Interviewer: A lone tyrosine stands out among the aliphatic and charged side chains of this mostly helical site. It belongs to the flagellar basal-body rod protein FlgC from Alteromonadales, perhaps just one domain of it.

The target sequence is MAVTEVMNVSDYGMHYQKMRIDAATINIANANVIQPLSGNGFQALTVQLDNTLDSAMFDKDNVKMQTTNVADRKVFQPDHPAADTQGFVHYANVDVAEQMVILTEATRAYEANVKAFNAQMSINSKALEIGK

The starting minibinder, 93 residues long, is EKNNEPKEELAELMRDTMQRLLEIVEEREKKNDDDDDDDDDPYFTEEELAEFLEKWYEIGVEVVDENGVKDPELKEILEEFKEVLEEFKRRRQ

Co-folded model of the target and the binder:
Amino acid sequence: MAVTEVMNVSDYGMHYQKMRIDAATINIANANVIQPLSGNGFQALTVQLDNTLDSAMFDKDNVKMQTTNVADRKVFQPDHPAADTQGFVHYANVDVAEQMVILTEATRAYEANVKAFNAQMSINSKALEIGK
Amino acid sequence: EKNNEPKEELAELMRDTMQRLLEIVEEREKKNDDDDDDDDDPYFTEEELAEFLEKWYEIGVEVVDENGVKDPELKEILEEFKEVLEEFKRRRQ
């Protein structure tokens, strides 16, 4: 396949932004989930980009999804089946408005990379038709 | 083979995301104006939701128009989004 720098950069960008979309979507879907008292409940996801620029340019393995350490939110609901011995229910603490912003910006960035990738693919395809 | 075309993946992501956004709207609309107390955990303000939905509608239209996506399910979800947006705008007036 004809692999140009534009297509490599765009493909890497699509992967990065898709991971951000996936993380934000999962976080939103799990917003305000009641947490187990053991502390092994849902923790919001974030995408980390390893910025070791000189060793693995456009290496998708440099993009990682990791959990965050966000403290649960406690609500006094002593009659709730999930209440702890002090009467508090523990909820997942996801900032939904922040995740929605991330989701929107990641999706726009993903689209931009798709457009760049498709434009280069069209140029490559036309060159093959004309040249041979 | 062509199942992994970048624009087809984009259309699938848009469908899934917009469907989740419609679910969030539905959850918010279930709340009574007189809940049991004020300890509710709203996702965001009505103004924030309206702005967010409008941005997503614009992205969805761009995906269909500018990327040449031929996805009838996405077009159907876009129409649902438009109806929800028009309802929100009427209520804010």

How do they meet?

Designer: Every structure and binding outcome here is computed, with nothing measured in an assay. The binder's first helix lays L10 and L13 against that tyrosine, the target's Y110. Further along, binder L21, F44 and F52 gather around target M100. On the binder's second helix, E58 and E62 pair with target R108, and E66 with target K115. Edits always refer to binder residues, and the starting design is the current lead until something beats it.

Interviewer: After L21F, how well does this binder bind?

Designer: Less well than before, by the prediction. L21, in the first helix, rests against target M100, and with phenylalanine there the complex has no reliable arrangement. The ring keeps the hydrophobic character, so its size or shape may be the trouble.

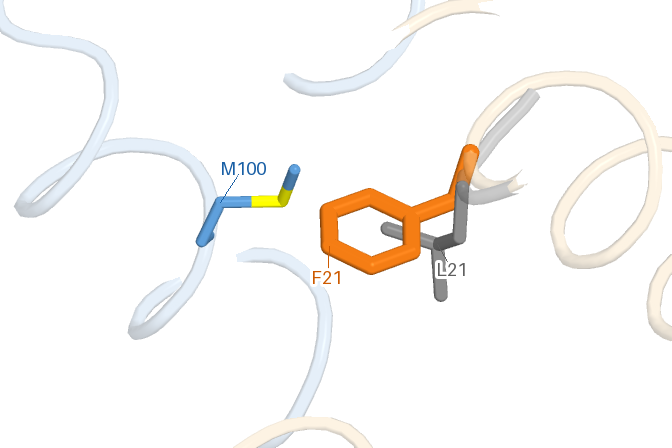
L21F beside target M100, overlaid on the lead's pose, with the old side chain gray, the new one orange and target residues blue. These views use one predicted model apiece and draw its polar contacts as dashes; some don't hold up in repeat predictions, and the text doesn't count them.

Interviewer: Briefly, R20K+L21E+E48A and binding?

Designer: The prediction says it impairs it. In the lead, R20 touches target A29, L21 meets target M100, and E48 grazes target A97. The variant finds no convincing fit. A carboxylate in a greasy contact is a plausible cause, though this step cannot separate the edits.

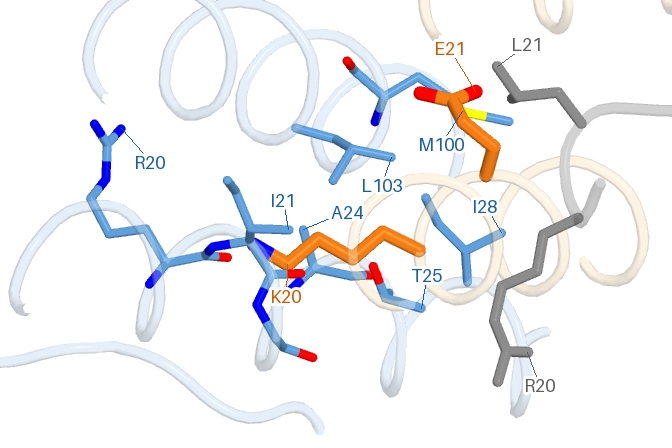
R20K and L21E overlaid near target T25, I28, M100 and L103.

Interviewer: Where does L13F+I24T+F52E stand relative to the current lead?

Designer: Behind it in predicted binding, with no trustworthy pose. All three original residues are hydrophobic: L13 lies on target K18, I21 and Y110, I24 on target I28, and F52 on target M100. Making two of them polar probably sacrifices useful burial.

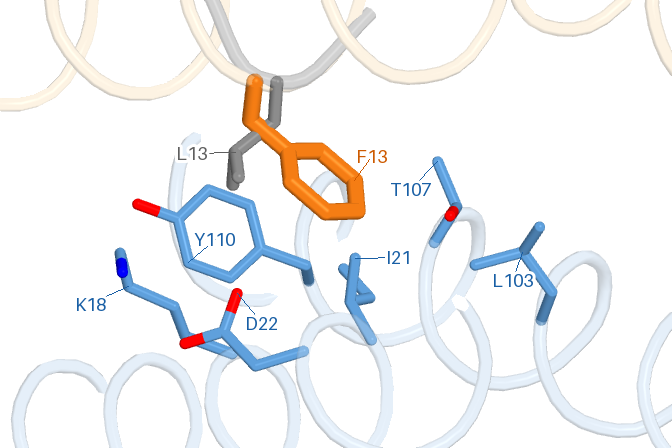
L13F overlaid near target K18, I21 and Y110.

Interviewer: How does L21M+I24R+E66K alter the interaction?

Designer: The modelled interaction is diminished, and the binder's placement becomes uncertain. Methionine is a mild replacement for leucine, but arginine brings charge to the contact with target I28, and lysine at 66 replaces the acid that pairs with target K115. Either could be costly.

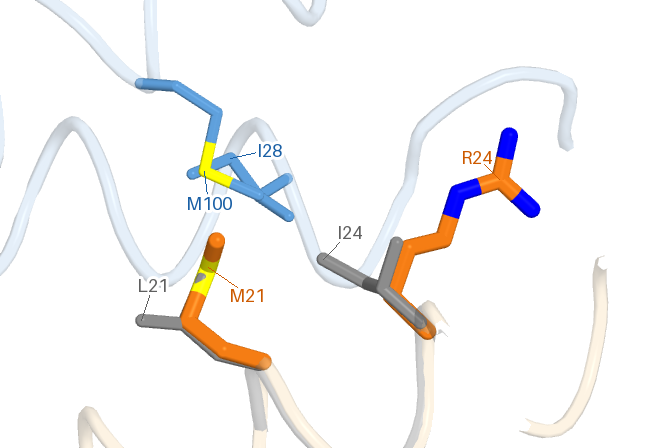
I24R and L21M overlaid beside target I28 and M100.

Interviewer: After N3P+I24W+W56I, how well does it bind?

Designer: Better than before in the prediction, so this becomes the current lead. Where I24 reaches only target I28, W24 spreads across I28, A29, V96 and M100, and hydrogen-bonds to the I28 backbone. Tryptophan suits such a patch, having a broad ring and an NH donor.

At binder position 56, isoleucine only brushes target L103, T104 and T107, giving up the old tryptophan's packing and hydrogen bond to T104. Position 3 has no steady contact either way. Nearby, binder L21 trades target M100 for L103, binder F52 also reaches L103, and binder M14 gains target T107. Binder E9 and Y43 lose their contacts with target Y110 and V96, respectively. W24 is a tempting explanation, but the credit belongs to the set.

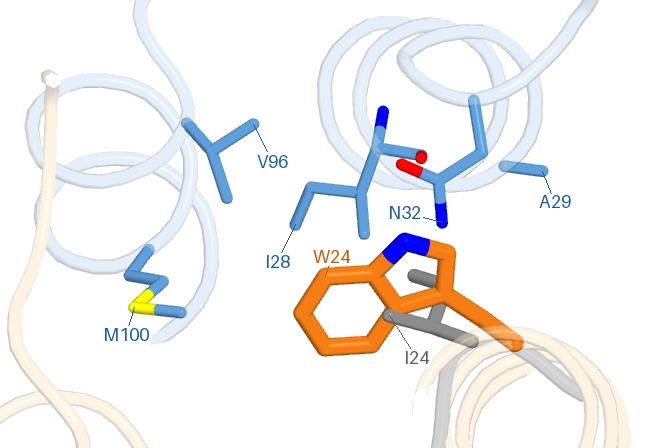
I24W among target I28, A29, V96 and M100, with the old binder overlaid on the new pose.

Interviewer: And K31Y+L49Q+V63I, what does that do to binding?

Designer: It is predicted to impair it. Q49, in the second helix, keeps only a trace of leucine's contact with target M100, and binder M14 loses target T107. Y31 drops a faint touch on target N32, while I63 gains one on target E111. Weaker hydrophobic cover may account for the decline.

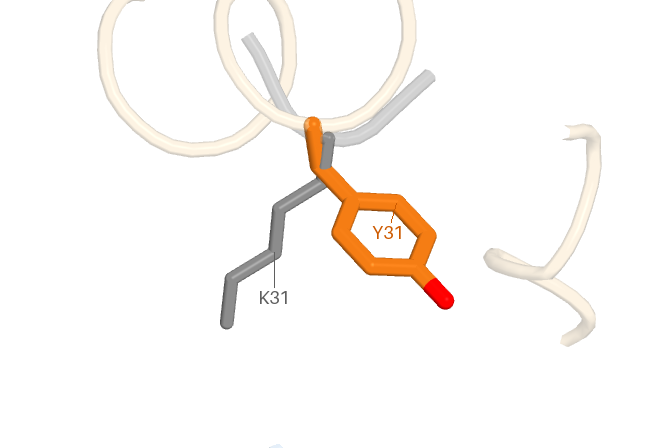
K31Y, with no target residue close enough to be drawn.

Interviewer: Where does L10W+W24Y+V63K stand?

Designer: Far behind the current lead in the prediction, without a dependable pose. L10 fits against target Y110, E111 and V114, where tryptophan may be too bulky. Tyrosine at 24 stays aromatic but cannot copy the indole's shape or donor position. V63 has no steady contact to lose.

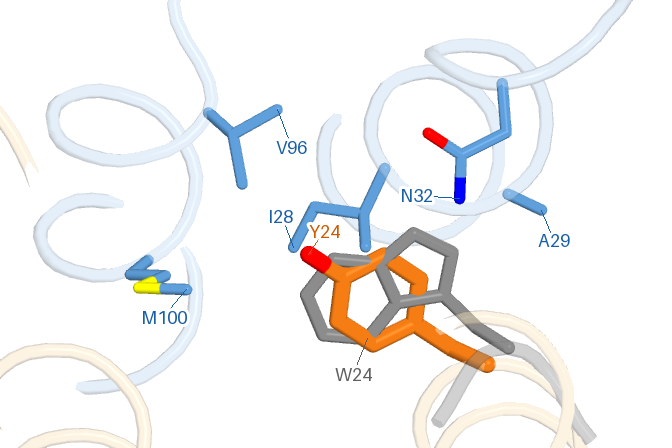
W24Y overlaid near target I28, A29, V96 and M100.

Interviewer: How does M14W+R20N+E58N change the interaction?

Designer: It is diminished in the model, which no longer places the binder convincingly. In the lead, binder M14 lies on target T107, R20 on target T25, and E58 just reaches target R108. Crowding at 14 or lost reach and charge at the others could be responsible.

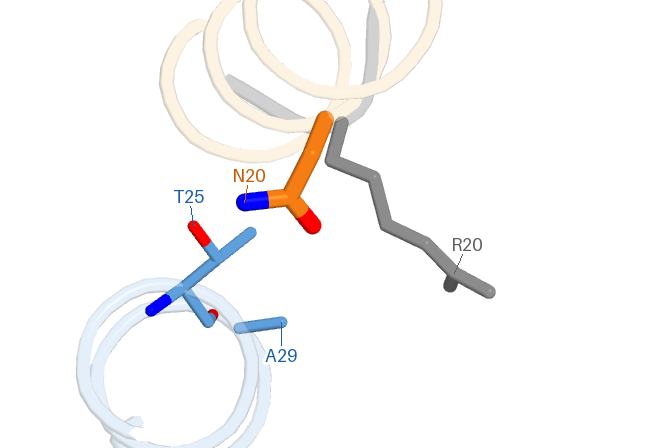
R20N overlaid beside target T25 and A29.

Interviewer: After K31Y+L49G+I59Y, how well does it bind?

Designer: Much less well, the prediction says, and no clear pose survives. Glycine removes the side chain covering target M100 and tends to loosen a helix. Tyrosine puts a large ring where I59 fits against target T107 and R108. K31Y, at the fringe, again has no test of its own.

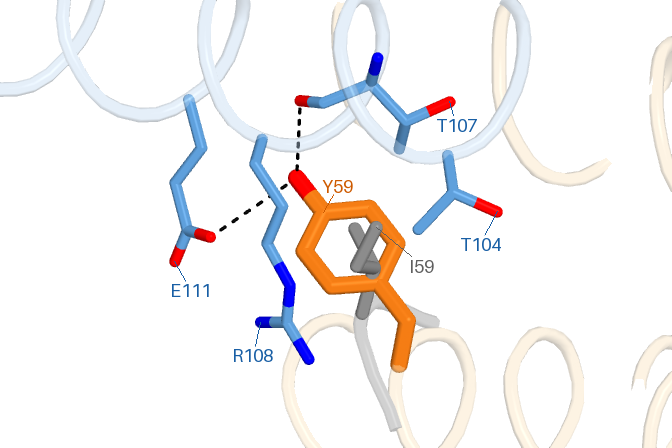
I59Y near target T104, T107, R108 and E111.

Interviewer: Briefly, F44L+V63I+E66G?

Designer: Predicted binding is badly impaired, and the docking is unresolved. F44 reaches from the binder's loop onto target V96 and M100, and leucine offers less surface. Glycine at 66 removes the acid facing target K115. Both look more consequential than the extra carbon at 63.

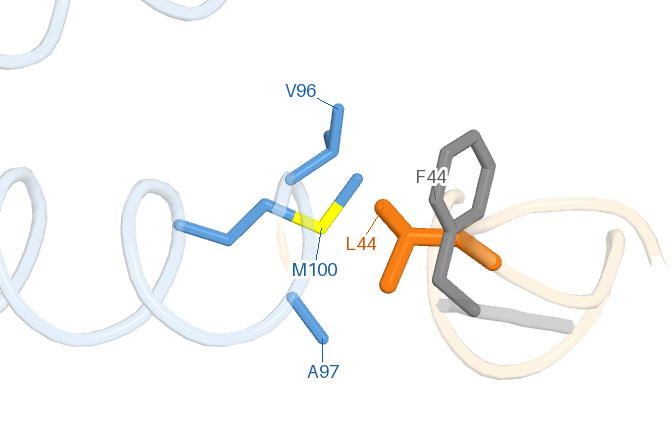
F44L overlaid beside target V96, A97 and M100.

Interviewer: How does R20E+L21F+F52L compare with the current lead?

Designer: It is computed to be far behind, with no credible arrangement. L21 now sits on target I28 and L103, and F52 on target M100 and L103. Exchanging leucine and phenylalanine conserves overall bulk but moves it, which this patch may not tolerate. The charge reversal beside target T25 could contribute too.

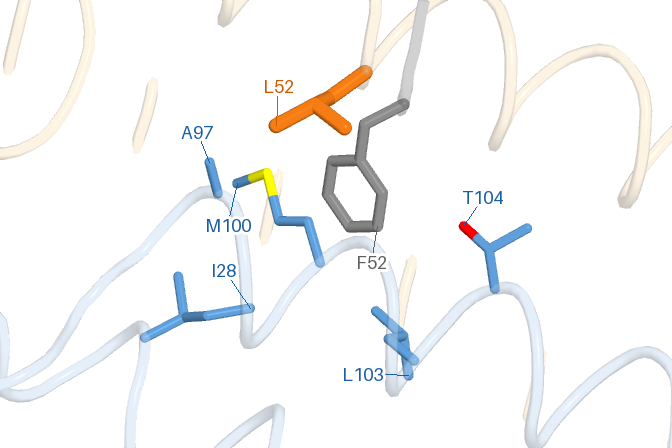
F52L near target I28, M100 and L103.

Interviewer: How does K55E alter the interaction?

Designer: The predicted interaction is greatly enhanced, and this is the new current lead. Both lysine and glutamate at this second-helix position rest on target T104, but glutamate adds a salt bridge to target R108. Since the edit comes alone, the gain is its own. The likely reason is that a positive charge near the arginine becomes a complementary negative one.

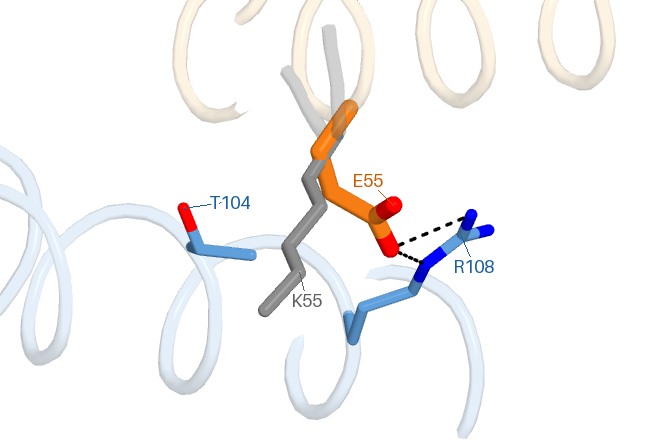
K55E beside target T104 and R108.

Interviewer: After E58N+E62N+E66Q, how well does it bind?

Designer: Far less well in the prediction, with no settled pose. Amides can still hydrogen-bond, but they cannot replace the salt bridges from E62 to target R108 and E66 to target K115. Both acids lie near the target's own E111, yet any relief from that repulsion seems outweighed by the lost attraction.

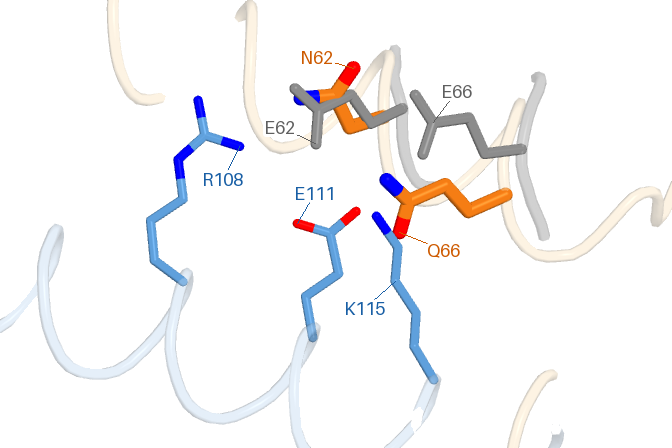
E66Q and E62N overlaid near target R108, E111 and K115.

Interviewer: What about L10I+L13F+F44Y and binding?

Designer: The model has it sharply impaired. Each new residue keeps its predecessor's partners, and F13 even adds target D22. Elsewhere, though, binder P6 loses target V114 and binder T17 loses target L103. The altered shapes may keep the first helix from seating properly.

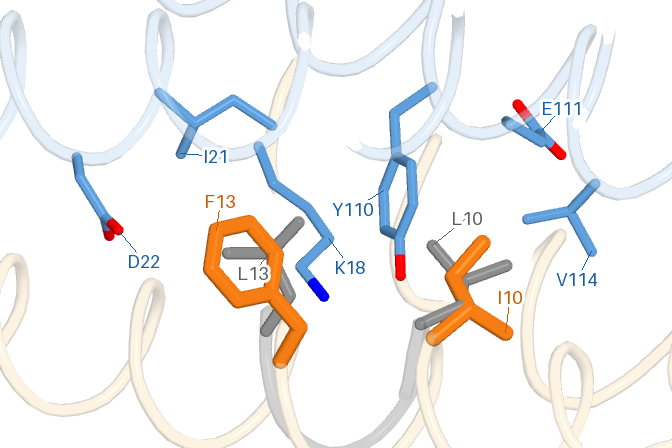
L13F and L10I among target K18, I21, D22, Y110, E111 and V114.

Interviewer: Where does L13R stand?

Designer: Far behind the current lead in predicted binding. Arginine still meets target K18, I21 and Y110, and adds a salt bridge to target D22, so the contacts alone don't explain the drop. Perhaps partly burying a charge near K18 costs more than the bridge returns. With the phenylalanine variants also behind, this spot may prefer a compact aliphatic side chain.

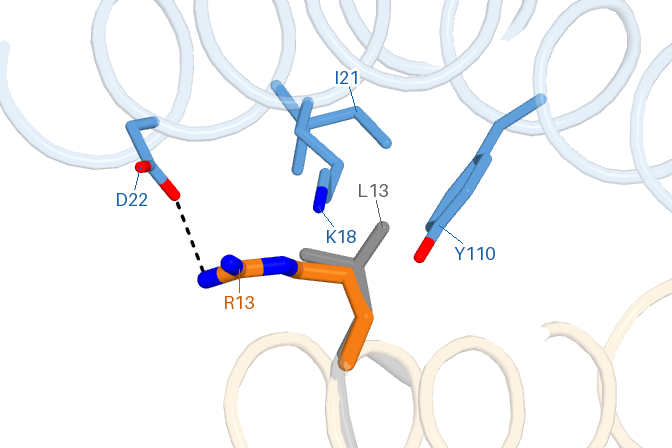
L13R beside target K18, I21, D22 and Y110.

Interviewer: How does P6A+T17V+I56E change the interaction?

Designer: It is greatly diminished in the prediction, and the binder shifts. P6 lies on target M14, V114 and F117, T17 on target L103, and I56 skims target L103, T104 and T107. None of the replacements holds a steady contact. Binder L10 also loses target E111, R20 loses target T25, and E55 loses target T104. The damage is widespread and cannot be pinned on one edit.

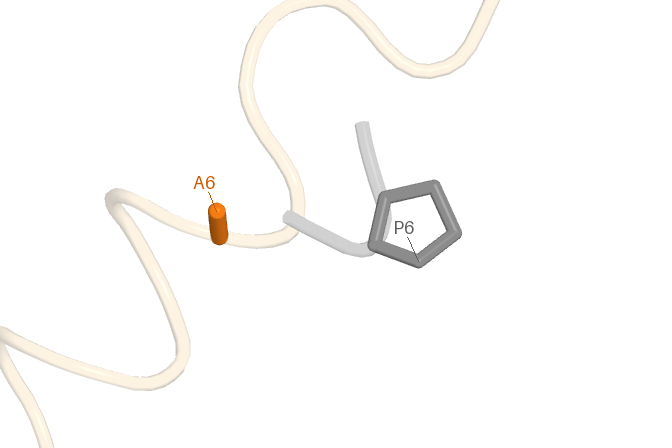
P6A, with no target residue close enough to be drawn.

Interviewer: After R20V, how well does it bind?

Designer: Less well, according to the model. Valine keeps target T25 and adds A29, while binder E9 regains its hydrogen bond to target Y110 and binder F44 reaches target A97. Those gains don't explain a decline. One possibility is that beta-branched valine supports the helix less well than arginine.

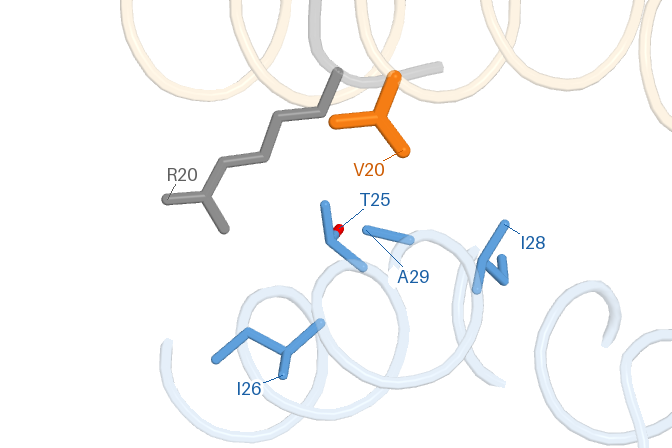
R20V near target T25, I28 and A29.

Interviewer: Briefly, K7N+K30E+P42N?

Designer: It improves predicted binding and becomes the current lead. Near the start of the first helix, K7 leans on target N118, whereas N7 hydrogen-bonds to it, as two amides readily can. Positions 30 and 42 make no steady target contact before or after. The new bond is the visible change, but those two edits could act through charge or loop shape.

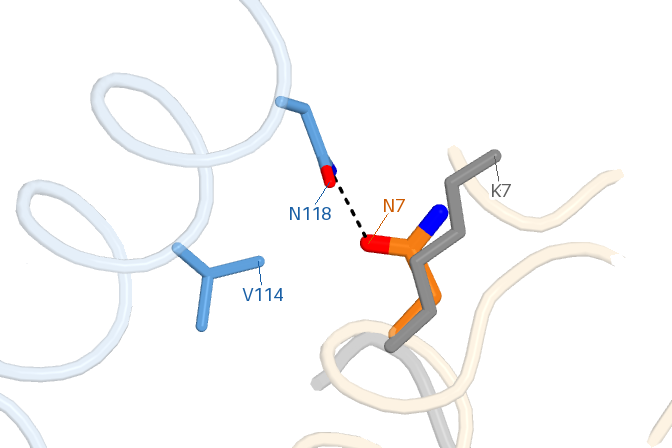
K7N beside target V114 and N118.

Interviewer: Where does K2Q+R20V+D35G stand relative to the current lead?

Designer: Far behind it in the prediction. V20 touches target T25 just as arginine does, Q2 grazes target M121, and loop position 35 has no steady contact either way. The contacts offer little explanation, though R20V is already predicted to be unfavorable alone.

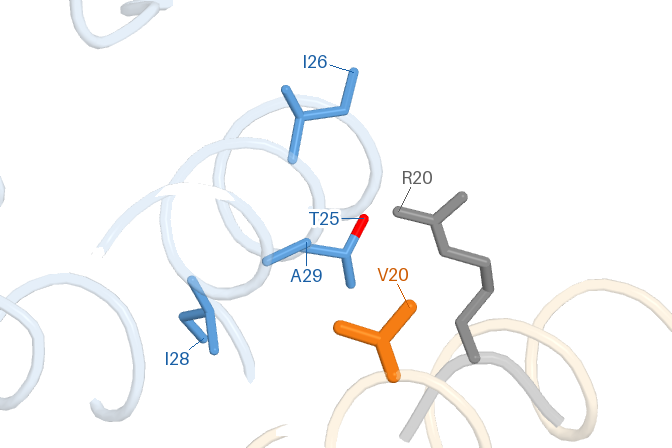
R20V alongside target T25, I28 and A29.

Interviewer: Which design comes out best overall?

Designer: The one carrying N3P+K7N+I24W+K30E+P42N+K55E+W56I. It is predicted to bind far better than the start, with a confidently modelled interface.

Its sequence is EKPNEPNEELAELMRDTMQRLLEWVEEREEKNDDDDDDDDDNYFTEEELAEFLEEIYEIGVEVVDENGVKDPELKEILEEFKEVLEEFKRRRQ

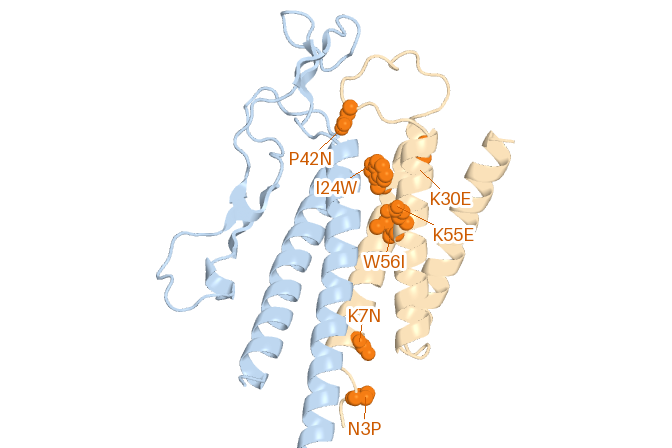
The whole final complex, with the target pale blue, the binder pale orange and side chains that differ from the start as orange spheres.

Interviewer: So what does this target want from a binder?

Designer: The predictions favor closely fitted hydrophobic packing, with acids facing the target's basic residues. Around target I28, V96, M100 and L103, that means tryptophan at binder position 24, phenylalanines at 44 and 52, and leucine at 21. Around target Y110 and V114, they favor proline at 6 and leucines at 10 and 13. Binder M14, T17 and I59 fill in along target L103 and T107, and asparagine at 7 offers a hydrogen bond to target N118.

Facing target R108 and K115, they favor glutamates at binder positions 55, 62 and 66. E55 has the clearest single-edit support, although its salt bridge is not evident in the final model, where it still rests on target T104.

The predictions argue against arginine at 13, valine in place of arginine at 20, and phenylalanine at 21, each tested alone. From combined edits, they also discourage neutralizing the acidic row or putting polar side chains on the patch around target M100. An extra contact is not enough when the side chain suits its surroundings poorly.